# Fitting a minibinder to an acyl-CoA thioesterase

The starting design is a 93-residue minibinder that sets its third and fourth helices against an acyl-CoA thioesterase from Alcaligenaceae.

Target: MDLQSMLNEQAQAGTGGSFRFEMPVRWGDHDSLDHVNNTVYFRFMEETRVHCARACGIGGPETTRNIVLANVSCTFLRPIHWPAIVLIEKRLLKVGRSSVEFEIEISVKGEEGLCARAHTVVVGIDRETGRSSPWSQTELEGMAKVFAAPEA

Starting binder: GLADVIRLFQEMAAQGKLSKEDLKEASDQLERAFLEFAREQGYDENHKDVKLFTRYYNRFQEMLSNLPPEEEVLTEQFADYIDMTQRLAERLQ

The predicted pose of the binder on its target:
Amino acid sequence: MDLQSMLNEQAQAGTGGSFRFEMPVRWGDHDSLDHVNNTVYFRFMEETRVHCARACGIGGPETTRNIVLANVSCTFLRPIHWPAIVLIEKRLLKVGRSSVEFEIEISVKGEEGLCARAHTVVVGIDRETGRSSPWSQTELEGMAKVFAAPEA
Amino acid sequence: GLADVIRLFQEMAAQGKLSKEDLKEASDQLERAFLEFAREQGYDENHKDVKLFTRYYNRFQEMLSNLPPEEEVLTEQFADYIDMTQRLAERLQ
């Protein structure tokens, strides 16, 4: 079974791994003295995307591929207040030919329940051609390091 | 006064990183200065913005107690604490 098929089967079965990231909320994220602005949730996802791509070895200045956010949606469940440590968990839903779909869950360290749930689609763009292209074997291996099911 | 305390800690935060213990003591000094400033404006612990300040102060102290002593993250959070203190003080004037 190839890596793409394996990752997709594990994603469908809900048995794959996840990428976890945490970061502090900044006072400026409130936009005022009341609560974290909804637009800030996209900053949390962007920071996570950068670190996740690095963990997978995909994208970045010394590679031939840019990772572009093609679609994002977010359901806001509970407000976040400064100060807090945000916990972000990212799971692979599908590996396409030149794209990847993720589910993202956002919570606060030390608190129960989700603050938000999001879905994102990223596309791999070849930096030199400006076009999308199939994920390479090396890139799929990088994804598997992060998103394949943990060994028993 | 509060303005002088804020200016002092803004300068300290800009010049270098403070230890976790320094940050706890500095945040306590800012809290005392804020409460004194509020009393000078005629307000006590029942005022909306004093209650809000106390909530943020308590959360900040809890965060300092729970975070590892990584100086870089703590310095940014302290700068945010100073900014919060100044913003709430402006609302009391």

On helix 3, the binder's Tyr56, Arg59 and Met63 cover the target's Trp27, His30 and the loop from His81 to Pro83. On helix 4, Gln77, Asp80 and Met84 gather around the target's Arg26, Trp27 and Trp82. Between the helices, Leu67 rests on the target's Ile85.

All structures and binding changes here come from computation, not measurement. Each mutant is compared with the parent, the best design so far.

## 1. Does R87E make the binder stick better?

Yes, predicted binding improves, and the swap is kept. Arg87, on binder helix 4, only grazes the target's Trp27. Glutamate lies against it and forms a hydrogen bond, plausibly accepting it from the indole NH. The binder's Arg59 also gains a salt bridge to the target's Glu111.

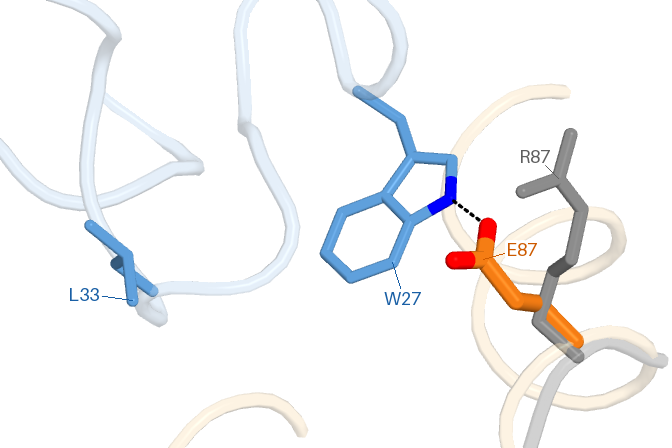
R87E beside the target's Trp27 and Leu33, with the old side chain gray, the new one orange and target residues blue. Throughout, dashed lines are the polar contacts of just the one model drawn; a bond that most other predictions lack is treated as absent in the text.

## 2. What is the expected effect of M63F/P69A?

It is expected to enhance binding, so both swaps carry forward. Binder Met63 touches the target's Pro83, while phenylalanine spreads across Pro83, Ala84 and Ile85. That wider nonpolar cover probably helps, although the loop swap at 69, which has no lasting target contact, could contribute. The bridge to Glu111 disappears.

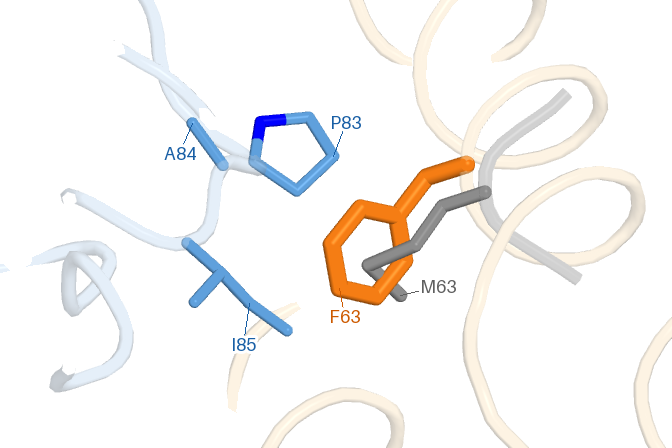
M63F with the target's Pro83, Ala84 and Ile85.

## 3. Is F60P/L67K a stronger or weaker candidate?

Far weaker, the prediction suggests. In the parent, Phe60 lies on the target's Trp82 and Pro83, and Leu67 on Ile85. The mutant cannot be placed reliably, so its contacts are unknown. Proline may disrupt helix 3.

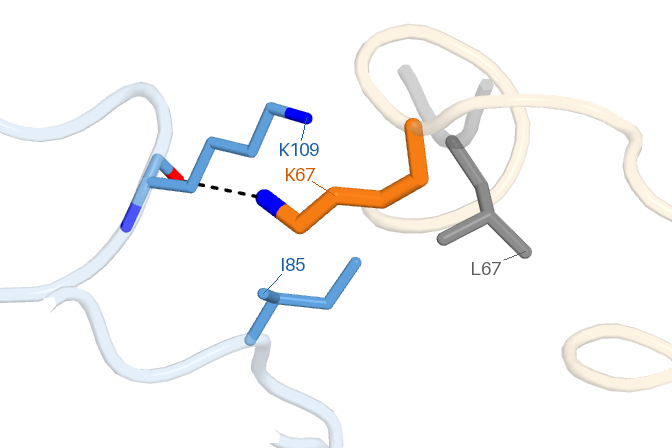
L67K with the target's Ile85 and Lys109.

## 4. Would L67K/D80A outcompete the parent?

No, it is predicted to lose badly. Binder Asp80 forms a salt bridge with the target's Arg26 and a hydrogen bond to the Trp27 backbone. Alanine can do neither and touches only Trp82, a likely cost. Lys67 meanwhile leaves the target's Ile85 to bond with the Lys109 backbone.

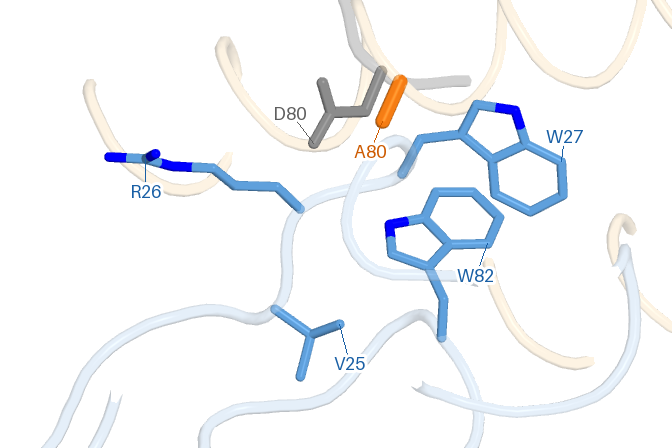
D80A with the target's Val25, Arg26, Trp27 and Trp82.

## 5. Does F60E/F63L weaken or strengthen binding?

It weakens modelled binding. Two rings leave binder helix 3: Glu60 loses the target's Trp82 and hardly reaches Pro83, while Leu63 keeps Ala84 and Ile85 but loses Pro83. The binder's Gln77 also drops its hydrogen bonds. This nonpolar patch seems poorly covered without the rings.

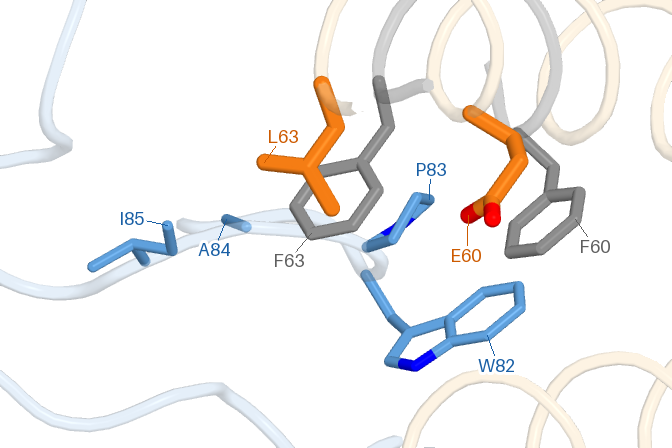
F60E/F63L with the target's Trp82, Pro83, Ala84 and Ile85.

## 6. What is the expected outcome of M84N?

Probably much diminished binding. Met84, on binder helix 4, spans the target's Trp27 and Trp82, whereas asparagine reaches only Trp27. The binder's Tyr56 also leaves the target's His30. A short polar amide seems a poor replacement for a flexible, greasy chain beside these rings.

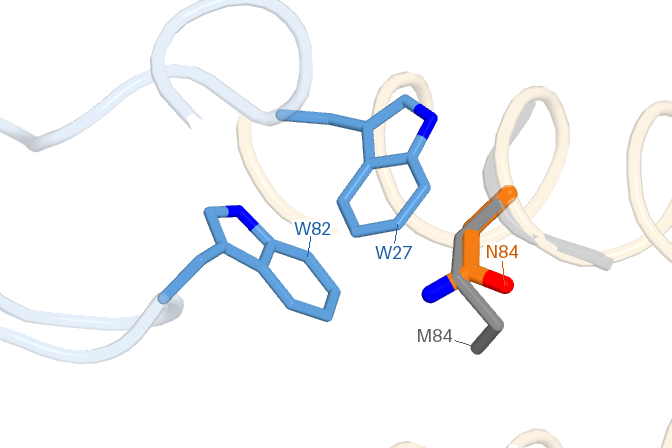
M84N with the target's Trp27 and Trp82.

## 7. Does Q77R improve the hold on the target?

No, predicted binding gets worse. Binder Gln77 hydrogen-bonds to the target's Trp82 and Val25 backbone, while arginine simply leans on Pro24. The binder's Asp80 also loses its salt bridge to the target's Arg26, perhaps disturbed by a long, positive newcomer.

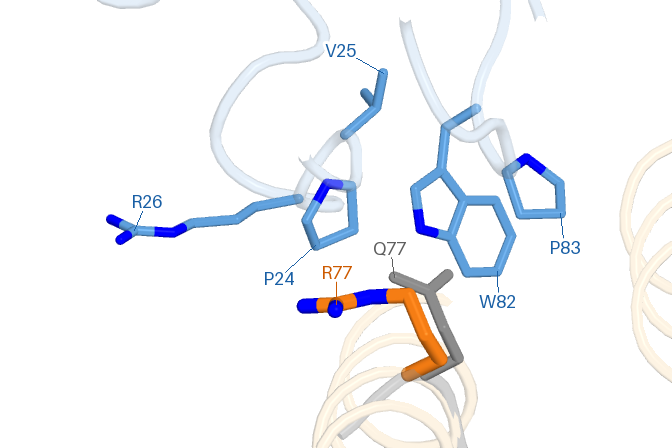
Q77R with the target's Pro24, Val25, Arg26, Trp82 and Pro83.

## 8. What effect is expected from Y57H?

Essentially none on predicted binding, and the parent stays. Neither tyrosine nor histidine at this helix 3 position keeps up contact with the target.

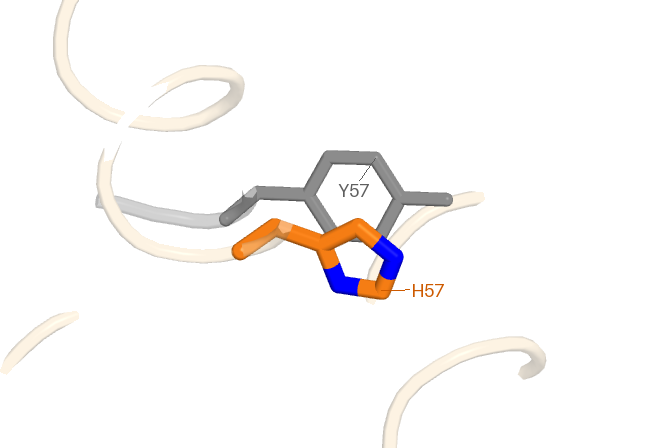
Y57H, with no target residue near enough to draw.

## 9. Would Y56N/Q77I be a stronger or weaker candidate?

Neither; it seems equivalent in the model and is not kept. Binder Asn56 retains the target's Trp27 and Trp82 but gives up tyrosine's hydrogen bonds to His30 and Asp34. Ile77 trades glutamine's bonds for contact with the target's Pro83. That packing and a new bond from binder Arg59 to target His81 may compensate.

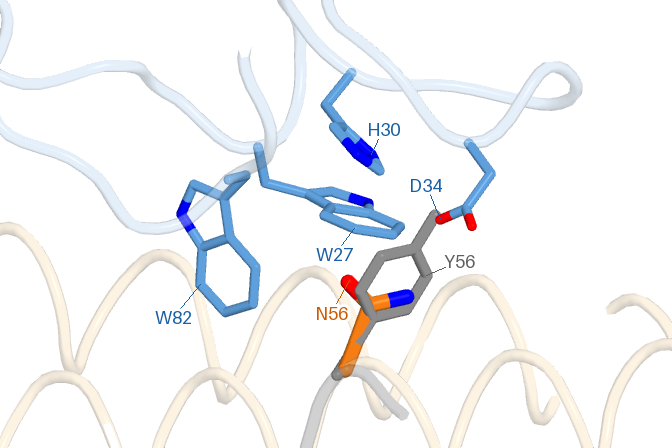
Y56N with the target's Trp27, His30, Asp34 and Trp82.

## 10. Would L67I/D80F beat the parent to the target?

No, the model suggests it would lose. Binder Phe80 rests on the target's Val25, Arg26 and Trp82, but the salt bridge and backbone bond are gone, and bulk apparently cannot replace them. Ile67 shifts to the target's Lys109, while binder Val73 takes over Ile85.

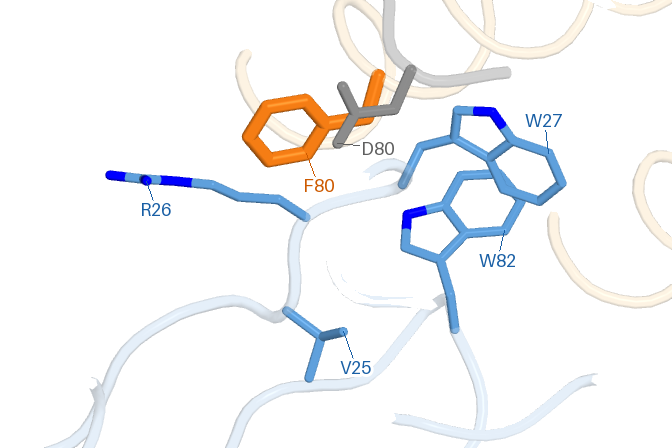
D80F with the target's Val25, Arg26, Trp27 and Trp82.

## 11. Does R59Y/Y81F strengthen or weaken binding?

It weakens it, by prediction. In the parent, Arg59 pairs with the target's Asp34 and lies along His81 and Pro83. Uncharged tyrosine merely brushes Trp82 and Pro83. Binder Phe81 still meets the target's Trp82, so losing arginine is the likelier cause.

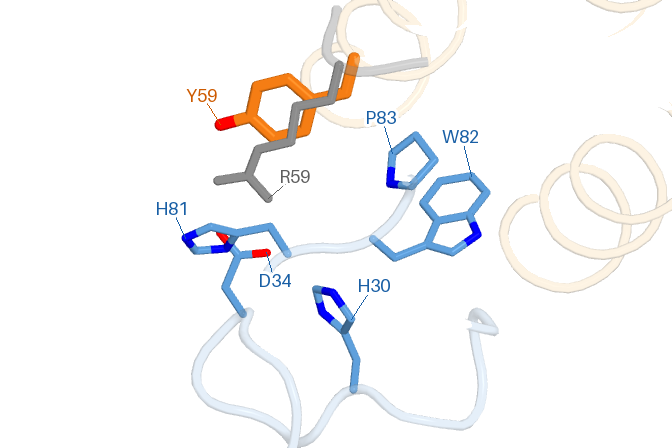
R59Y with the target's His30, Asp34, His81, Trp82 and Pro83.

## 12. What binding outcome is expected for Y56V/R59Y?

Probably a large loss, and no trustworthy bound arrangement emerges. The binder's Tyr56 and Arg59 both engage the target's Asp34 in the parent. Removing them together may leave this part of helix 3 unanchored.

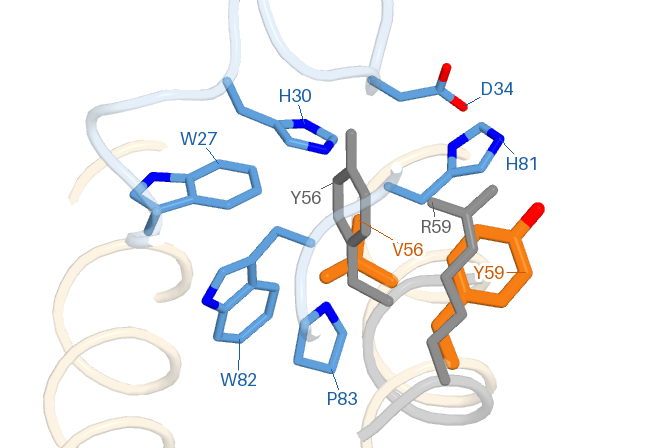
Y56V/R59Y with the target's Trp27, His30, Asp34, His81, Trp82 and Pro83.

## 13. Does F60L/D80Q make the binder stick better?

No, computed binding is far worse. Binder Leu60 keeps the target's Pro83 but loses Trp82. Gln80 stays beside the target's Arg26 and Trp82, yet has no charge for the salt bridge and lets go of Trp27. Either swap could be responsible.

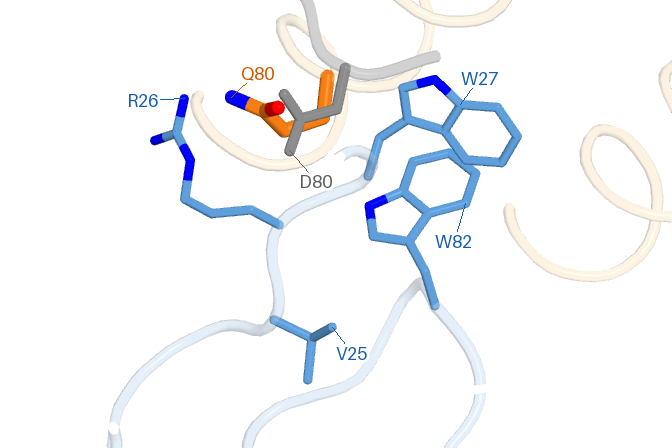
D80Q with the target's Val25, Arg26, Trp27 and Trp82.

## 14. What is the expected effect of L67I/E76I?

It is expected to enhance binding, and both swaps join the parent. Binder Ile67 again moves to the target's Lys109 as Val73 covers Ile85. Ile76 gives up glutamate's salt bridge but still lies against the target's Arg26, which has binder Asp80 as a partner. Better nonpolar packing may explain the gain, even though binder Met84 slips off Trp82.

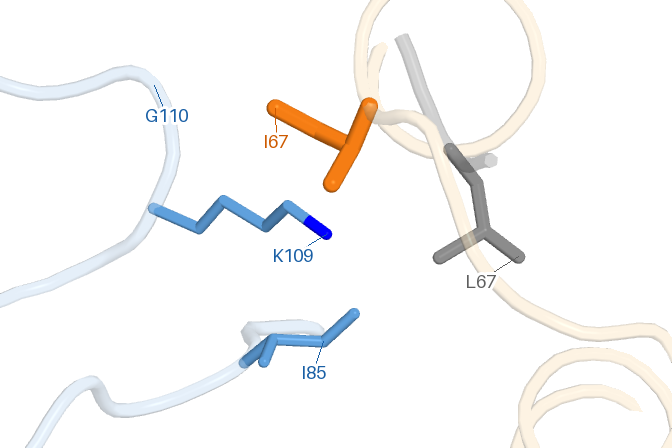
L67I with the target's Ile85, Lys109 and Gly110.

## 15. Is F63Y/E87R a stronger or weaker candidate?

Much weaker, it seems from the model. Restoring binder Arg87 removes the hydrogen bond and packing with the target's Trp27, undoing the first mutant's swap. Tyr63 also loses the target's Ile85, perhaps because its hydroxyl suits that nonpolar surface poorly.

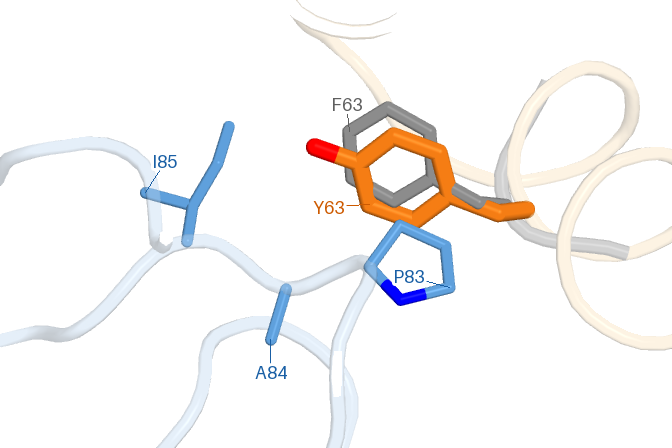
F63Y with the target's Pro83, Ala84 and Ile85.

## 16. Would P68T/D80Q outcompete the parent?

No, it is predicted to fall far behind. Binder Gln80 this time keeps aspartate's packing and backbone bond, lacking only the salt bridge to the target's Arg26, which suggests the charge matters. However, Thr68 in the binder loop also loses proline's packing on the target's Lys109, while keeping the backbone hydrogen bond.

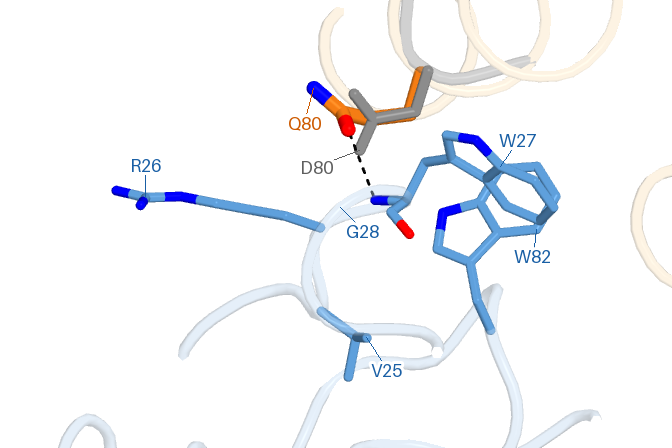
D80Q with the target's Val25, Arg26, Trp27, Gly28 and Trp82.

## 17. Does L52A/Q77T weaken or strengthen binding?

It strengthens predicted binding, and this mutant becomes the parent. Binder Thr77 rests on the target's Trp82, giving up glutamine's hydrogen bonds to Val25, Ala84 and Trp82. Position 52, on helix 3, has no persistent target contact either way. The contacts do not explain the gain, though a compact residue may fit better at 77.

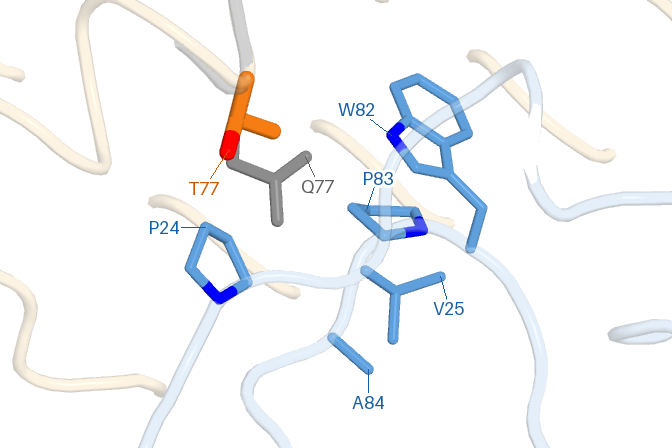
Q77T with the target's Pro24, Val25, Trp82, Pro83 and Ala84.

## 18. What is the expected outcome of F60Y/I76Y?

Probably diminished binding. Binder Tyr60 touches the target's Pro83 as well as Trp82, and Tyr76 stays on Arg26, but Thr77 loses Trp82. The larger side chains may crowd the interface, though the contacts offer no clear cause.

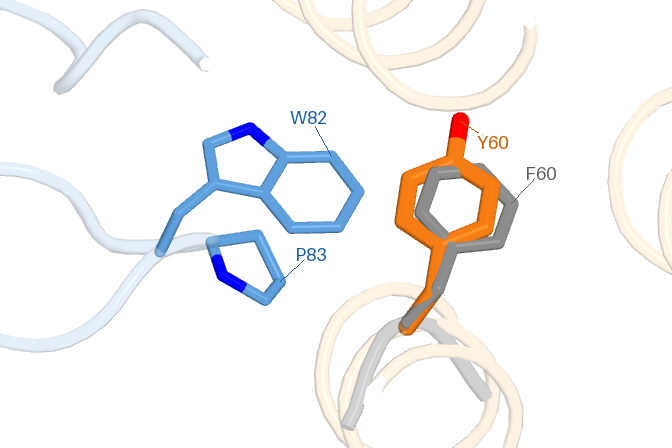
F60Y with the target's Trp82 and Pro83.

## What does this target want from a binder?

The best design is mutant 17, carrying L52A/M63F/L67I/P69A/E76I/Q77T/R87E. Its interface is modelled with confidence, and its predicted binding is far better than the start's.

Final binder: GLADVIRLFQEMAAQGKLSKEDLKEASDQLERAFLEFAREQGYDENHKDVKAFTRYYNRFQEFLSNIPAEEEVLTITFADYIDMTQELAERLQ

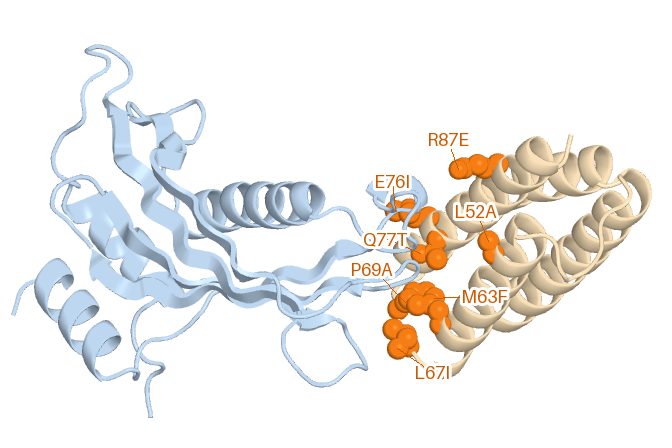
The final complex, with the target pale blue, the binder pale orange and side chains that differ from the start as orange spheres.

The predictions favor nonpolar cover over the target's Trp27, Trp82 and Pro83 to Ile85, supplied by the binder's Met84, Phe60 and Phe63. Around it, they favor Glu87 bonding to the target's Trp27, Asp80 pairing with Arg26, and Arg59 with Asp34. Binder Tyr56 also bonds to Asp34, but is replaceable in one combination. Compact side chains suit binder positions 67, 76 and 77, where hydrogen bonds and salt bridges from the side chain appear dispensable.

The predictions argue against asparagine at binder position 84 and arginine at 77 or 87. Every mutant that replaces Phe60, Phe63, Arg59 or Asp80 also fares worse, although each carries a second swap, so those preferences are less certain.